Designing a nanobody against CutA, one mutant at a time

The target is the divalent-cation tolerance protein CutA: MPALIVFCTAASPEEARTLTEALVGEKLAACVSVVSQVHSTYWWRGRMERANESLLIIKTQSGKFTALARRIKELHAYSVPEILAVPVVKGNPDYLKWLKESLLPSPPRKRGSRGVAGTGFPPSRE

The starting binder is this nanobody: DVQLQESGGGLVQAGGSLRLSCAASGSITSSMKFGWWRQAPGKEREFVARIYNGEDILLADSVKGRFTISIDSAENTLALQMNRLKPEDTAVYYCFAGERVIYWGQGTQVTVSS

This is the structural model for those sequences.
Amino acid sequence: MPALIVFCTAASPEEARTLTEALVGEKLAACVSVVSQVHSTYWWRGRMERANESLLIIKTQSGKFTALARRIKELHAYSVPEILAVPVVKGNPDYLKWLKESLLPSPPRKRGSRGVAGTGFPPSRE
Amino acid sequence: DVQLQESGGGLVQAGGSLRLSCAASGSITSSMKFGWWRQAPGKEREFVARIYNGEDILLADSVKGRFTISIDSAENTLALQMNRLKPEDTAVYYCFAGERVIYWGQGTQVTVSS
Repeated sequence: MPALIVFCTAASPEEARTLTEALVGEKLAACVSVVSQVHSTYWWRGRMERANESLLIIKTQSGKFTALARRIKELHAYSVPEILAVPVVKGNPDYLKWLKESLLPSPPRKRGSRGVAGTGFPPSRE
Repeated sequence: DVQLQESGGGLVQAGGSLRLSCAASGSITSSMKFGWWRQAPGKEREFVARIYNGEDILLADSVKGRFTISIDSAENTLALQMNRLKPEDTAVYYCFAGERVIYWGQGTQVTVSS
């Protein structure tokens, strides 16, 4: 039910885009923001490693986390990817409403369906 | 600590086949993912295929049904069998090994002529 911010690092900007398109397209995330270049420093197997990575800031909700994490693990070049969630304790109510609605299953929709442009139509018809 | 070396690239006619190999040495572990990305001239690198735990295979949609990825763990060799090659498969192919640290080979050129 609560919204989550999930942090994930990708090995490259190209991987970050691949992950973003999958997560948003499959309604596992409402939004993914990418910081193209971050510098990561960490210990791995007795060595201090330094890497240039891309940071994904993923907006989703708690009910999606298990599927989202599984999908990231499937697509990611790392077998041990960073996937860390923090709860959203407060937020703009209008944004949080949009976030929840973005993750609802859409009604079945054939490709190229053209709704009437404009006001008053339910978002799920897009 | 991991060294990757691709081989098997070259020139091939459209419709033909080519087998790429990637020899891995150093601190290879069974917990790594192994796979291939490619880069065509003037384009961004794109995912091709990866294999994890010897059985978990993911292929890009553009190569499904044409490419097969496999590992020979006795030889520490990753292979990419490429069938029914098209001119758009022309690229430098890079193998990778990834756990938390990612390692790349130097790349091998594949050129598919009409």

The site centres on the target's loop from His76 to Val80 and on strands carrying the aromatic Tyr42 and Trp44, with charged Arg45, Glu49 and Glu53 nearby. The nanobody's third binding loop, CDR3, reaches across this patch. CDR1 and CDR2 meet the target's loop and the helix just before it, while framework residues touch another helix around target Glu14. Residues are numbered sequentially along each chain, not by an antibody scheme. All structures and outcomes here are computed predictions, with no assay behind them.

Can leucine in place of binder Arg50, threonine in place of Gly98 and lysine in place of Arg100 be regarded as beneficial? No, they are predicted to be highly detrimental. In the starting binder, Arg50 hydrogen-bonds to the backbone of target Glu74, while Arg100 lies against the target's aromatic rings and forms salt bridges with its Glu53 and Glu82. The mutant cannot be placed reliably, so its contacts are unknown, and the starting design stays.

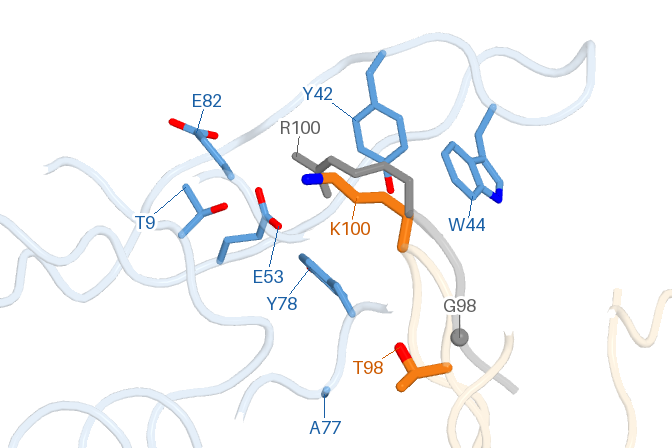
Lysine in place of Arg100 and threonine in place of Gly98, with old side chains gray, new ones orange, and target residues such as Tyr42, Trp44 and Glu53 blue. Only one of the repeated predictions is pictured each time, with dashes for its possible hydrogen bonds; the discussion ignores those that don't recur across predictions.

With tyrosine in place of Met32 in CDR1, would the binder lose grip on the target? No, its predicted grip would tighten. Either side chain only grazes target Ser79, so the gain may be indirect. Elsewhere, binder Glu99 gains a hydrogen bond to target Trp44, and binder Phe47 and Leu58 settle against target Phe121 and Pro122. This becomes the best design so far.

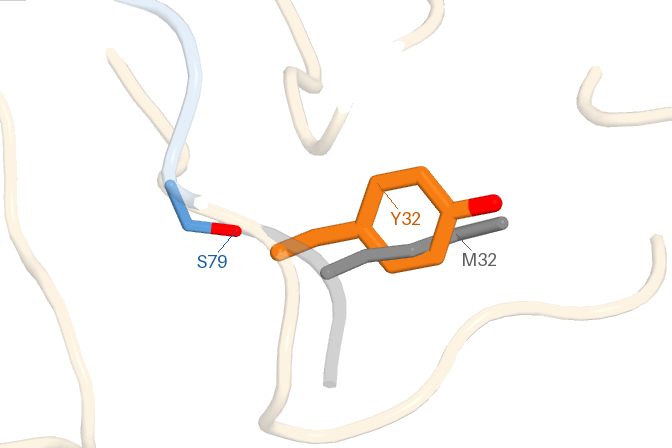
Tyrosine in place of Met32, beside target Ser79.

What do threonine in place of binder Leu59, glycine in place of Glu99 and lysine in place of Val101 do to affinity? They are predicted to reduce it. Glycine keeps the backbone hydrogen bonds to target Ser79 and Val80, but has no side chain to pair with target Arg45 or touch Trp44. The lysine rests on target Ala51, whereas valine met Tyr42, Trp44 and Glu49. Either loss could contribute.

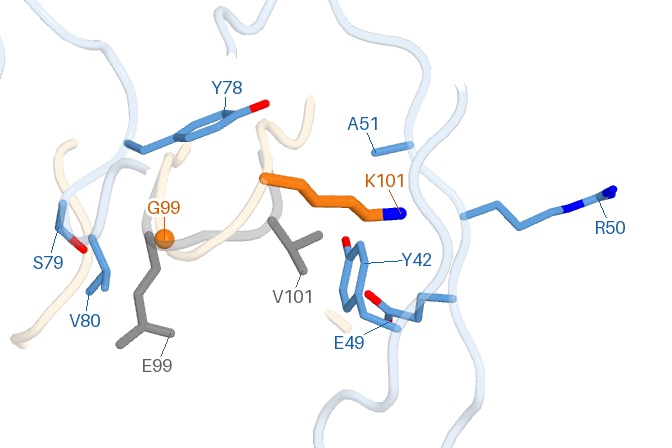
Glycine in place of Glu99 and lysine in place of Val101, with target Glu49, Ala51, Ser79 and Val80.

Do aspartate in place of binder Ser31, serine in place of Gly98 and lysine in place of Val101 weaken the interaction? Yes, the modelled interaction weakens. Aspartate retains a backbone hydrogen bond to target Ser79, the new serine meets target Tyr78, and lysine gives up target Tyr42 but forms a salt bridge with Glu49. These gains may be outweighed by the loss of packing against target Phe121 and Pro122 and of binder Glu99's hydrogen bond to target Trp44.

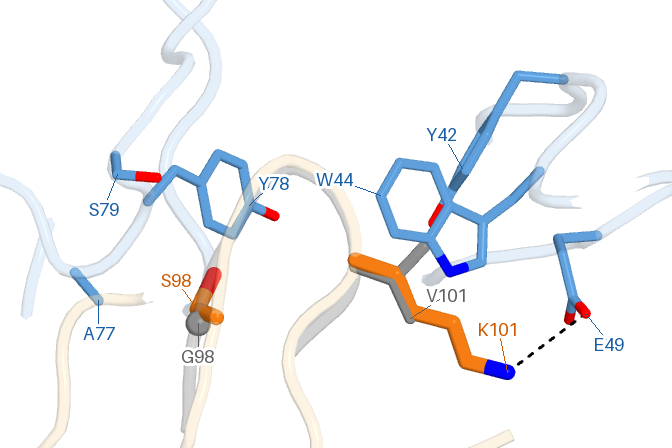
Lysine in place of Val101 and serine in place of Gly98, with target Trp44, Glu49 and Tyr78.

True or false: threonine in place of Arg100 in CDR3 makes a weaker binder? True, it is predicted to be weaker. Threonine adds a hydrogen bond to target Tyr42, but this short, neutral residue loses the salt bridges to target Glu53 and Glu82 and the contact with Tyr78. Its neighbour Val101 also comes away from target Tyr42 and Trp44, which may add to the cost.

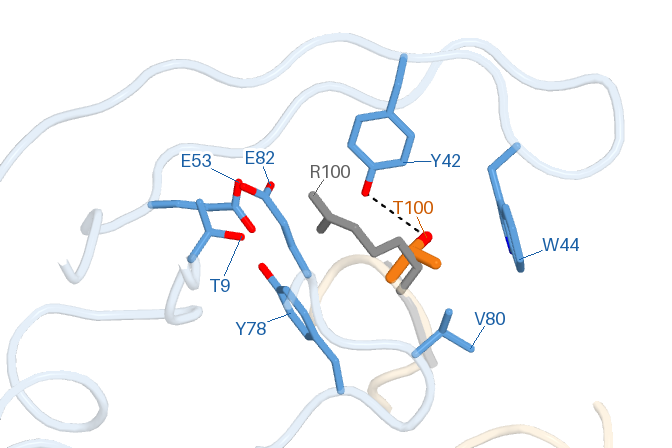
Threonine in place of Arg100, with target Tyr42, Trp44, Glu53 and Glu82.

Can aspartate in place of binder Ser31, threonine in place of Arg100 and lysine in place of Val101 help engage the target? Yes, together they are predicted to be beneficial. Asp31 now forms a salt bridge with target Arg45, and Thr100 hydrogen-bonds to target Tyr42. Lys101 trades valine's packing for a salt bridge with target Glu49 and a hydrogen bond to the backbone of target Arg50.

Each mutation has already appeared in a losing mutant, so their value seems to depend on context. Perhaps valine is cheaper to replace once threonine has loosened its hold on the rings. All three join Tyr32 in the best design so far.

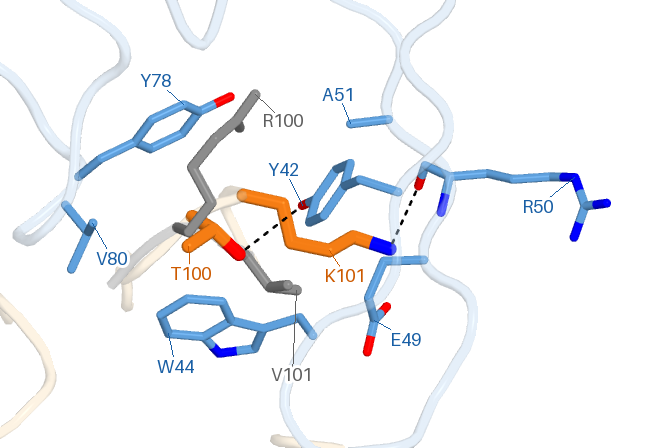
Threonine in place of Arg100 and lysine in place of Val101, with target Tyr42, Trp44, Glu49 and Arg50.

Would the binder lose grip with glycine in place of Asn53, arginine in place of Thr100 and alanine in place of Ile102? Yes, its grip is expected to loosen. Binder position 53 makes no lasting contact either way. The returning arginine leans on target Trp44 without threonine's hydrogen bonds or its own former salt bridges, and alanine scarcely reaches target Ala11, where isoleucine sat. The CDR3 changes are the likelier cause.

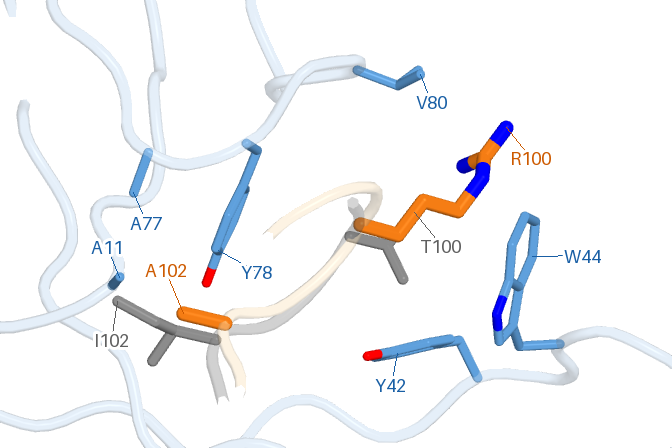
Arginine in place of Thr100 and alanine in place of Ile102, with target Ala11, Tyr42 and Trp44.

What does isoleucine in place of Phe96, at the base of CDR3, do to affinity? It reduces predicted affinity. The phenyl ring rests on target Ala77, which isoleucine only brushes. Both are hydrophobic, so the branched shape may simply fit this spot less well.

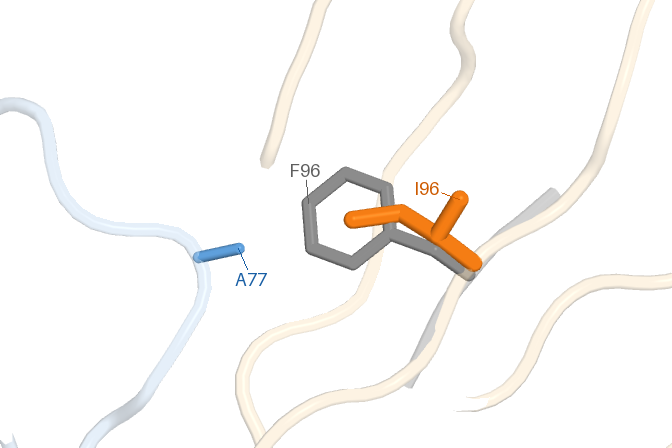
Isoleucine in place of Phe96, beside target Ala77.

Do serine in place of binder Tyr32, histidine in place of Phe96 and asparagine in place of Gly98 weaken the interaction? Yes, the prediction is far weaker. The mutations remove the helpful tyrosine, put a more polar ring where phenylalanine met target Ala77, and add bulk where the binder's backbone bonds to that of target Ser79. No dependable structure emerges to show which matters most.

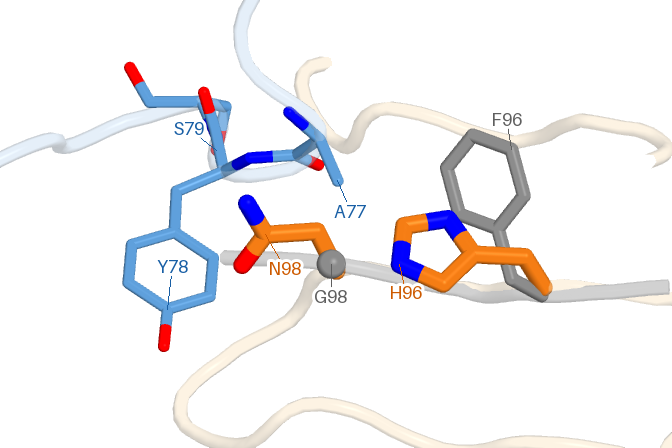
Asparagine in place of Gly98 and histidine in place of Phe96, overlaid on the earlier design's pose, with target Ala77, Tyr78 and Ser79.

True or false: lysine in place of binder Arg50, asparagine in place of Tyr52 and arginine in place of Thr100 weaken binding? True, computed binding falls sharply. Lysine still bonds to the backbone of target Glu74, but asparagine loses tyrosine's contact with target Ser79. Arginine pairs with target Glu53 and gives up the hydrogen bonds to Tyr42. Binder Asp31, Gly98 and Glu99 also lose polar contacts, suggesting a disturbance that spreads across the interface.

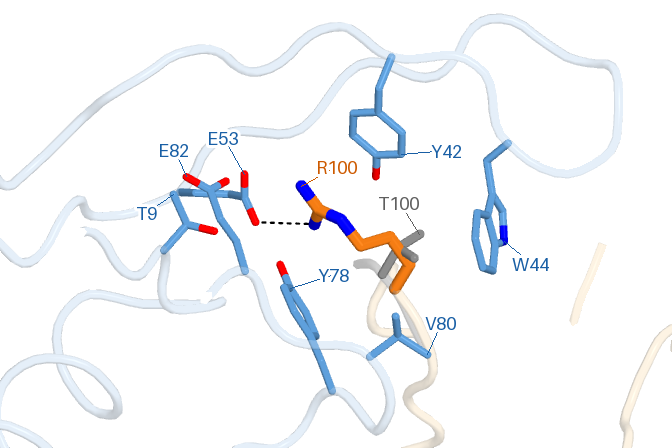
Arginine in place of Thr100, with target Tyr42, Trp44 and Glu53.

Can asparagine in place of binder Phe96 be counted as beneficial? No, it is predicted to be detrimental. The contact with target Ala77 disappears and nothing replaces it. A polar amide is probably a poor partner for alanine's methyl group.

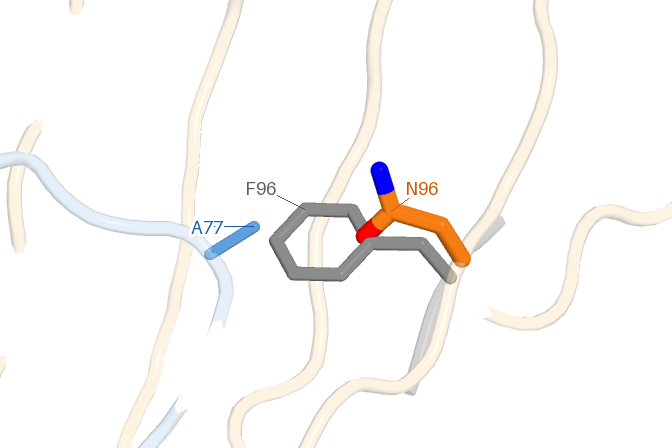
Asparagine in place of Phe96, with target Ala77.

If the binder had isoleucine in place of Leu59, arginine in place of Thr100 and threonine in place of Lys101, would it lose grip? Yes, its modelled grip would loosen greatly. Position 59 loses only a glancing touch on target Pro122. Arginine recovers the salt bridges to target Glu53 and Glu82, but the bonds to target Tyr42, Glu49 and Arg50 go. The recovered charge pairs apparently cannot make up for what Thr100 and Lys101 provide.

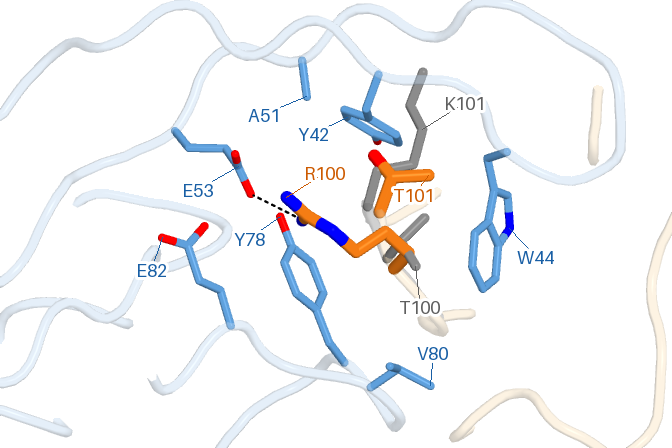
Arginine in place of Thr100 and threonine in place of Lys101, with target Tyr42, Trp44, Glu53 and Glu82.

What happens to affinity with glycine in place of binder Phe96? Predicted affinity stays about the same. Glycine makes no lasting contact, but binder Trp37 leaves target Glu14 and Glu15 and takes over the packing against Ala77. Removing the side chain may allow a rearrangement that isoleucine and asparagine do not. The best design so far keeps Phe96.

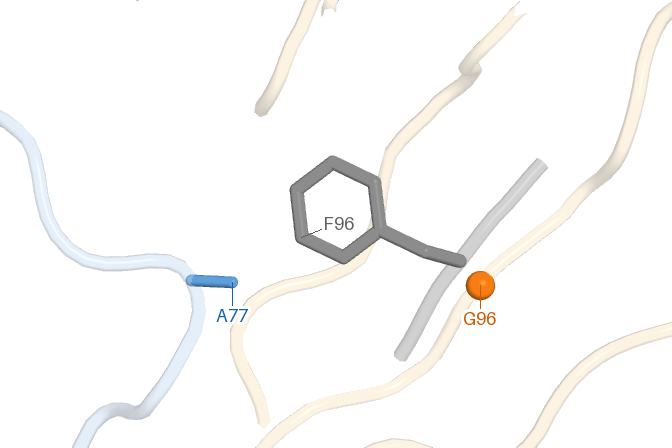
Glycine in place of Phe96, with target Ala77.

Is the interaction weakened by valine in place of binder Lys33, threonine in place of Gly98 and aspartate in place of Lys101? Yes, severely, according to the prediction, which finds no convincing way to seat the mutant. Lys33 hydrogen-bonds to the backbone of target Lys73 and His76, which valine's side chain cannot do. Threonine might crowd target Ser79, and aspartate might repel target Glu49, but the effects cannot be separated.

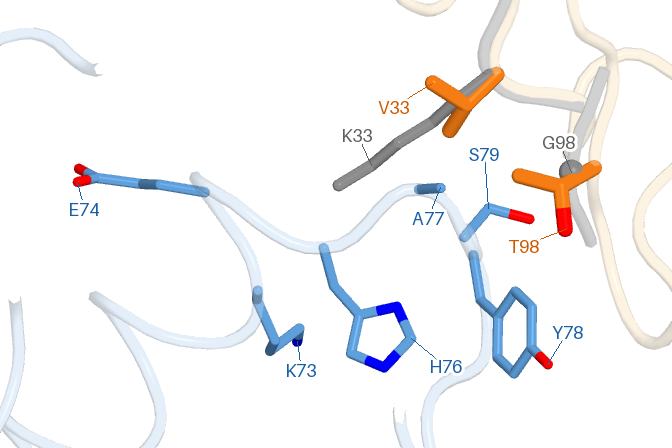
Valine in place of Lys33 and threonine in place of Gly98, overlaid on the earlier design's pose, with target Lys73, His76 and Ser79.

True or false: phenylalanine in place of Ile102 in CDR3 makes a weaker binder? True, it is predicted to be much weaker. Isoleucine nestles against target Ala11, and this mutation alone leaves the binding arrangement uncertain. A plausible reading is that the space cannot take a large, rigid ring.

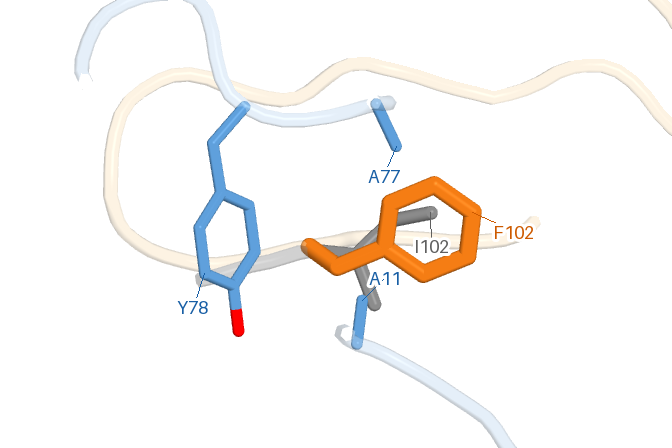
Phenylalanine in place of Ile102, with target Ala11, Ala77 and Tyr78.

Can glutamate in place of binder Asp31, tyrosine in place of Arg50 and glycine in place of Thr100 improve engagement? No, the computed effect is strongly detrimental. Glutamate keeps the charge yet loses the salt bridge to target Arg45, while tyrosine preserves the bond to target Glu74. Glycine holds target Tyr42 through its backbone alone, shedding threonine's packing against that ring, Trp44 and Val80. The losses at binder positions 31 and 100 could both matter.

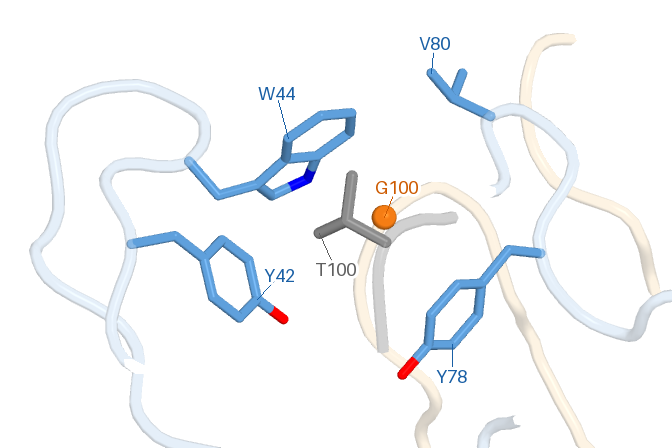
Glycine in place of Thr100, with target Tyr42, Trp44 and Val80.

Would glycine in place of Asp31, phenylalanine in place of Tyr52 and glutamine in place of Leu59 loosen the binder's grip? No, its predicted grip is about the same. Glycine loses the salt bridge to target Arg45 but keeps the backbone bond to Ser79. Phenylalanine covers target Ser79 as tyrosine did, and glutamine drops a faint contact with target Pro122. The salt bridge and the tyrosine hydroxyl look dispensable here, though these mutations are not carried forward.

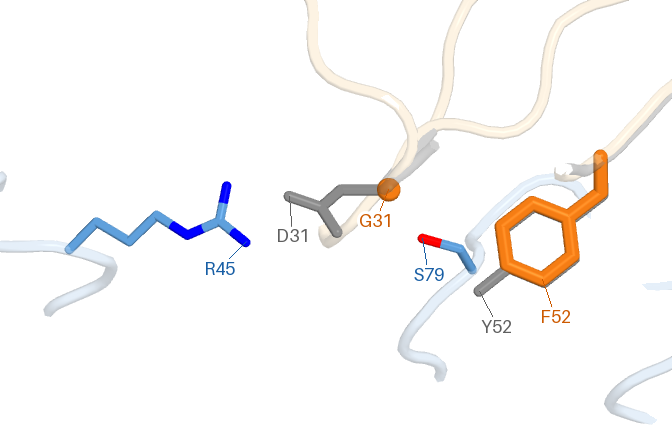
Glycine in place of Asp31 and phenylalanine in place of Tyr52, with target Arg45 and Ser79.

What do tyrosine in place of binder Phe34, lysine in place of Asn53 and aspartate in place of Glu55 do to affinity? They raise predicted affinity. None of these CDR1 and CDR2 positions touches the target consistently, before or after, so contacts do not explain the gain. Loop shape or overall charge might play a part. All three are kept in the best design so far.

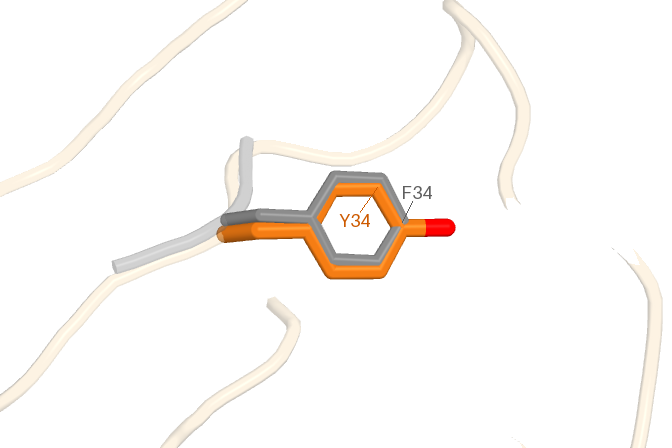
Tyrosine in place of Phe34, with no target residue near enough to draw.

Do glutamine in place of binder Tyr32, arginine in place of Tyr52 and tyrosine in place of Leu58 weaken the interaction? Yes, it is predicted to weaken drastically. Beforehand, Tyr32 skims target Ser79, Tyr52 lies against it, and Leu58 makes a hydrophobic contact with target Leu75. Added charge and bulk may spoil that fit, but the mutant's placement is too uncertain to tell.

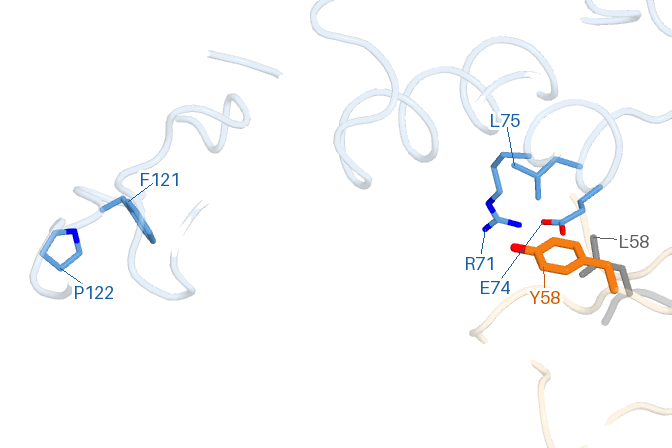
Tyrosine in place of Leu58, with target Glu74, Leu75, Phe121 and Pro122.

The best design overall is this one: DVQLQESGGGLVQAGGSLRLSCAASGSITSDYKYGWWRQAPGKEREFVARIYKGDDILLADSVKGRFTISIDSAENTLALQMNRLKPEDTAVYYCFAGETKIYWGQGTQVTVSS

It carries Asp31, Tyr32, Tyr34, Lys53, Asp55, Thr100 and Lys101. It is predicted to bind far better than the starting nanobody, and its interface is modelled with confidence.

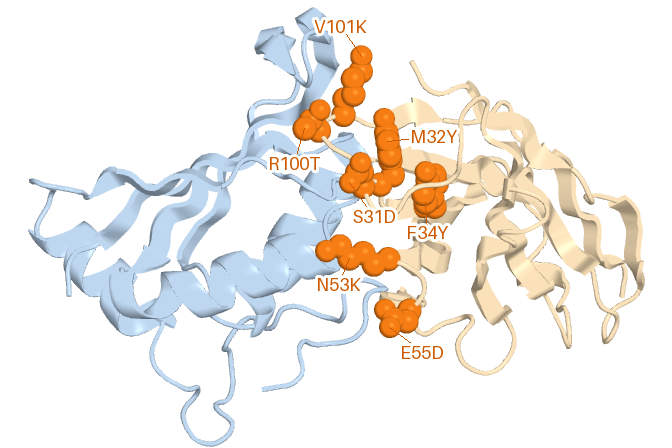
The final complex, with the target pale blue, the binder pale orange, and side chains that differ from the start as orange spheres.

So what does CutA want from a binder? The predictions favor a CDR3 whose backbone pairs with target Ser79 and Val80 through Gly98 and Glu99, with the glutamate's side chain reaching target Trp44 and Arg45. They then favor a small hydroxyl-bearing threonine at binder position 100 for target Tyr42, together with a positive lysine at 101 for target Glu49, and an aliphatic isoleucine at 102 against target Ala11.

Around that core, the favored binder keeps Lys33 and Arg50 as hydrogen-bond donors to the target's backbone, an aromatic ring at 52 over target Ser79, and Leu58 against target Leu75. Position 31 can bond to target Ser79 with several different residues. Tyr32 and the group of Tyr34, Lys53 and Asp55 help despite little or no direct contact.

The predictions argue against phenylalanine at binder position 102, isoleucine or asparagine at 96 (where phenylalanine or glycine serves), and introducing Thr100 alone. Every mutant that replaces binder Gly98 or Arg50, or restores Arg100, also fares worse, so those changes deserve caution even though none is tested by itself.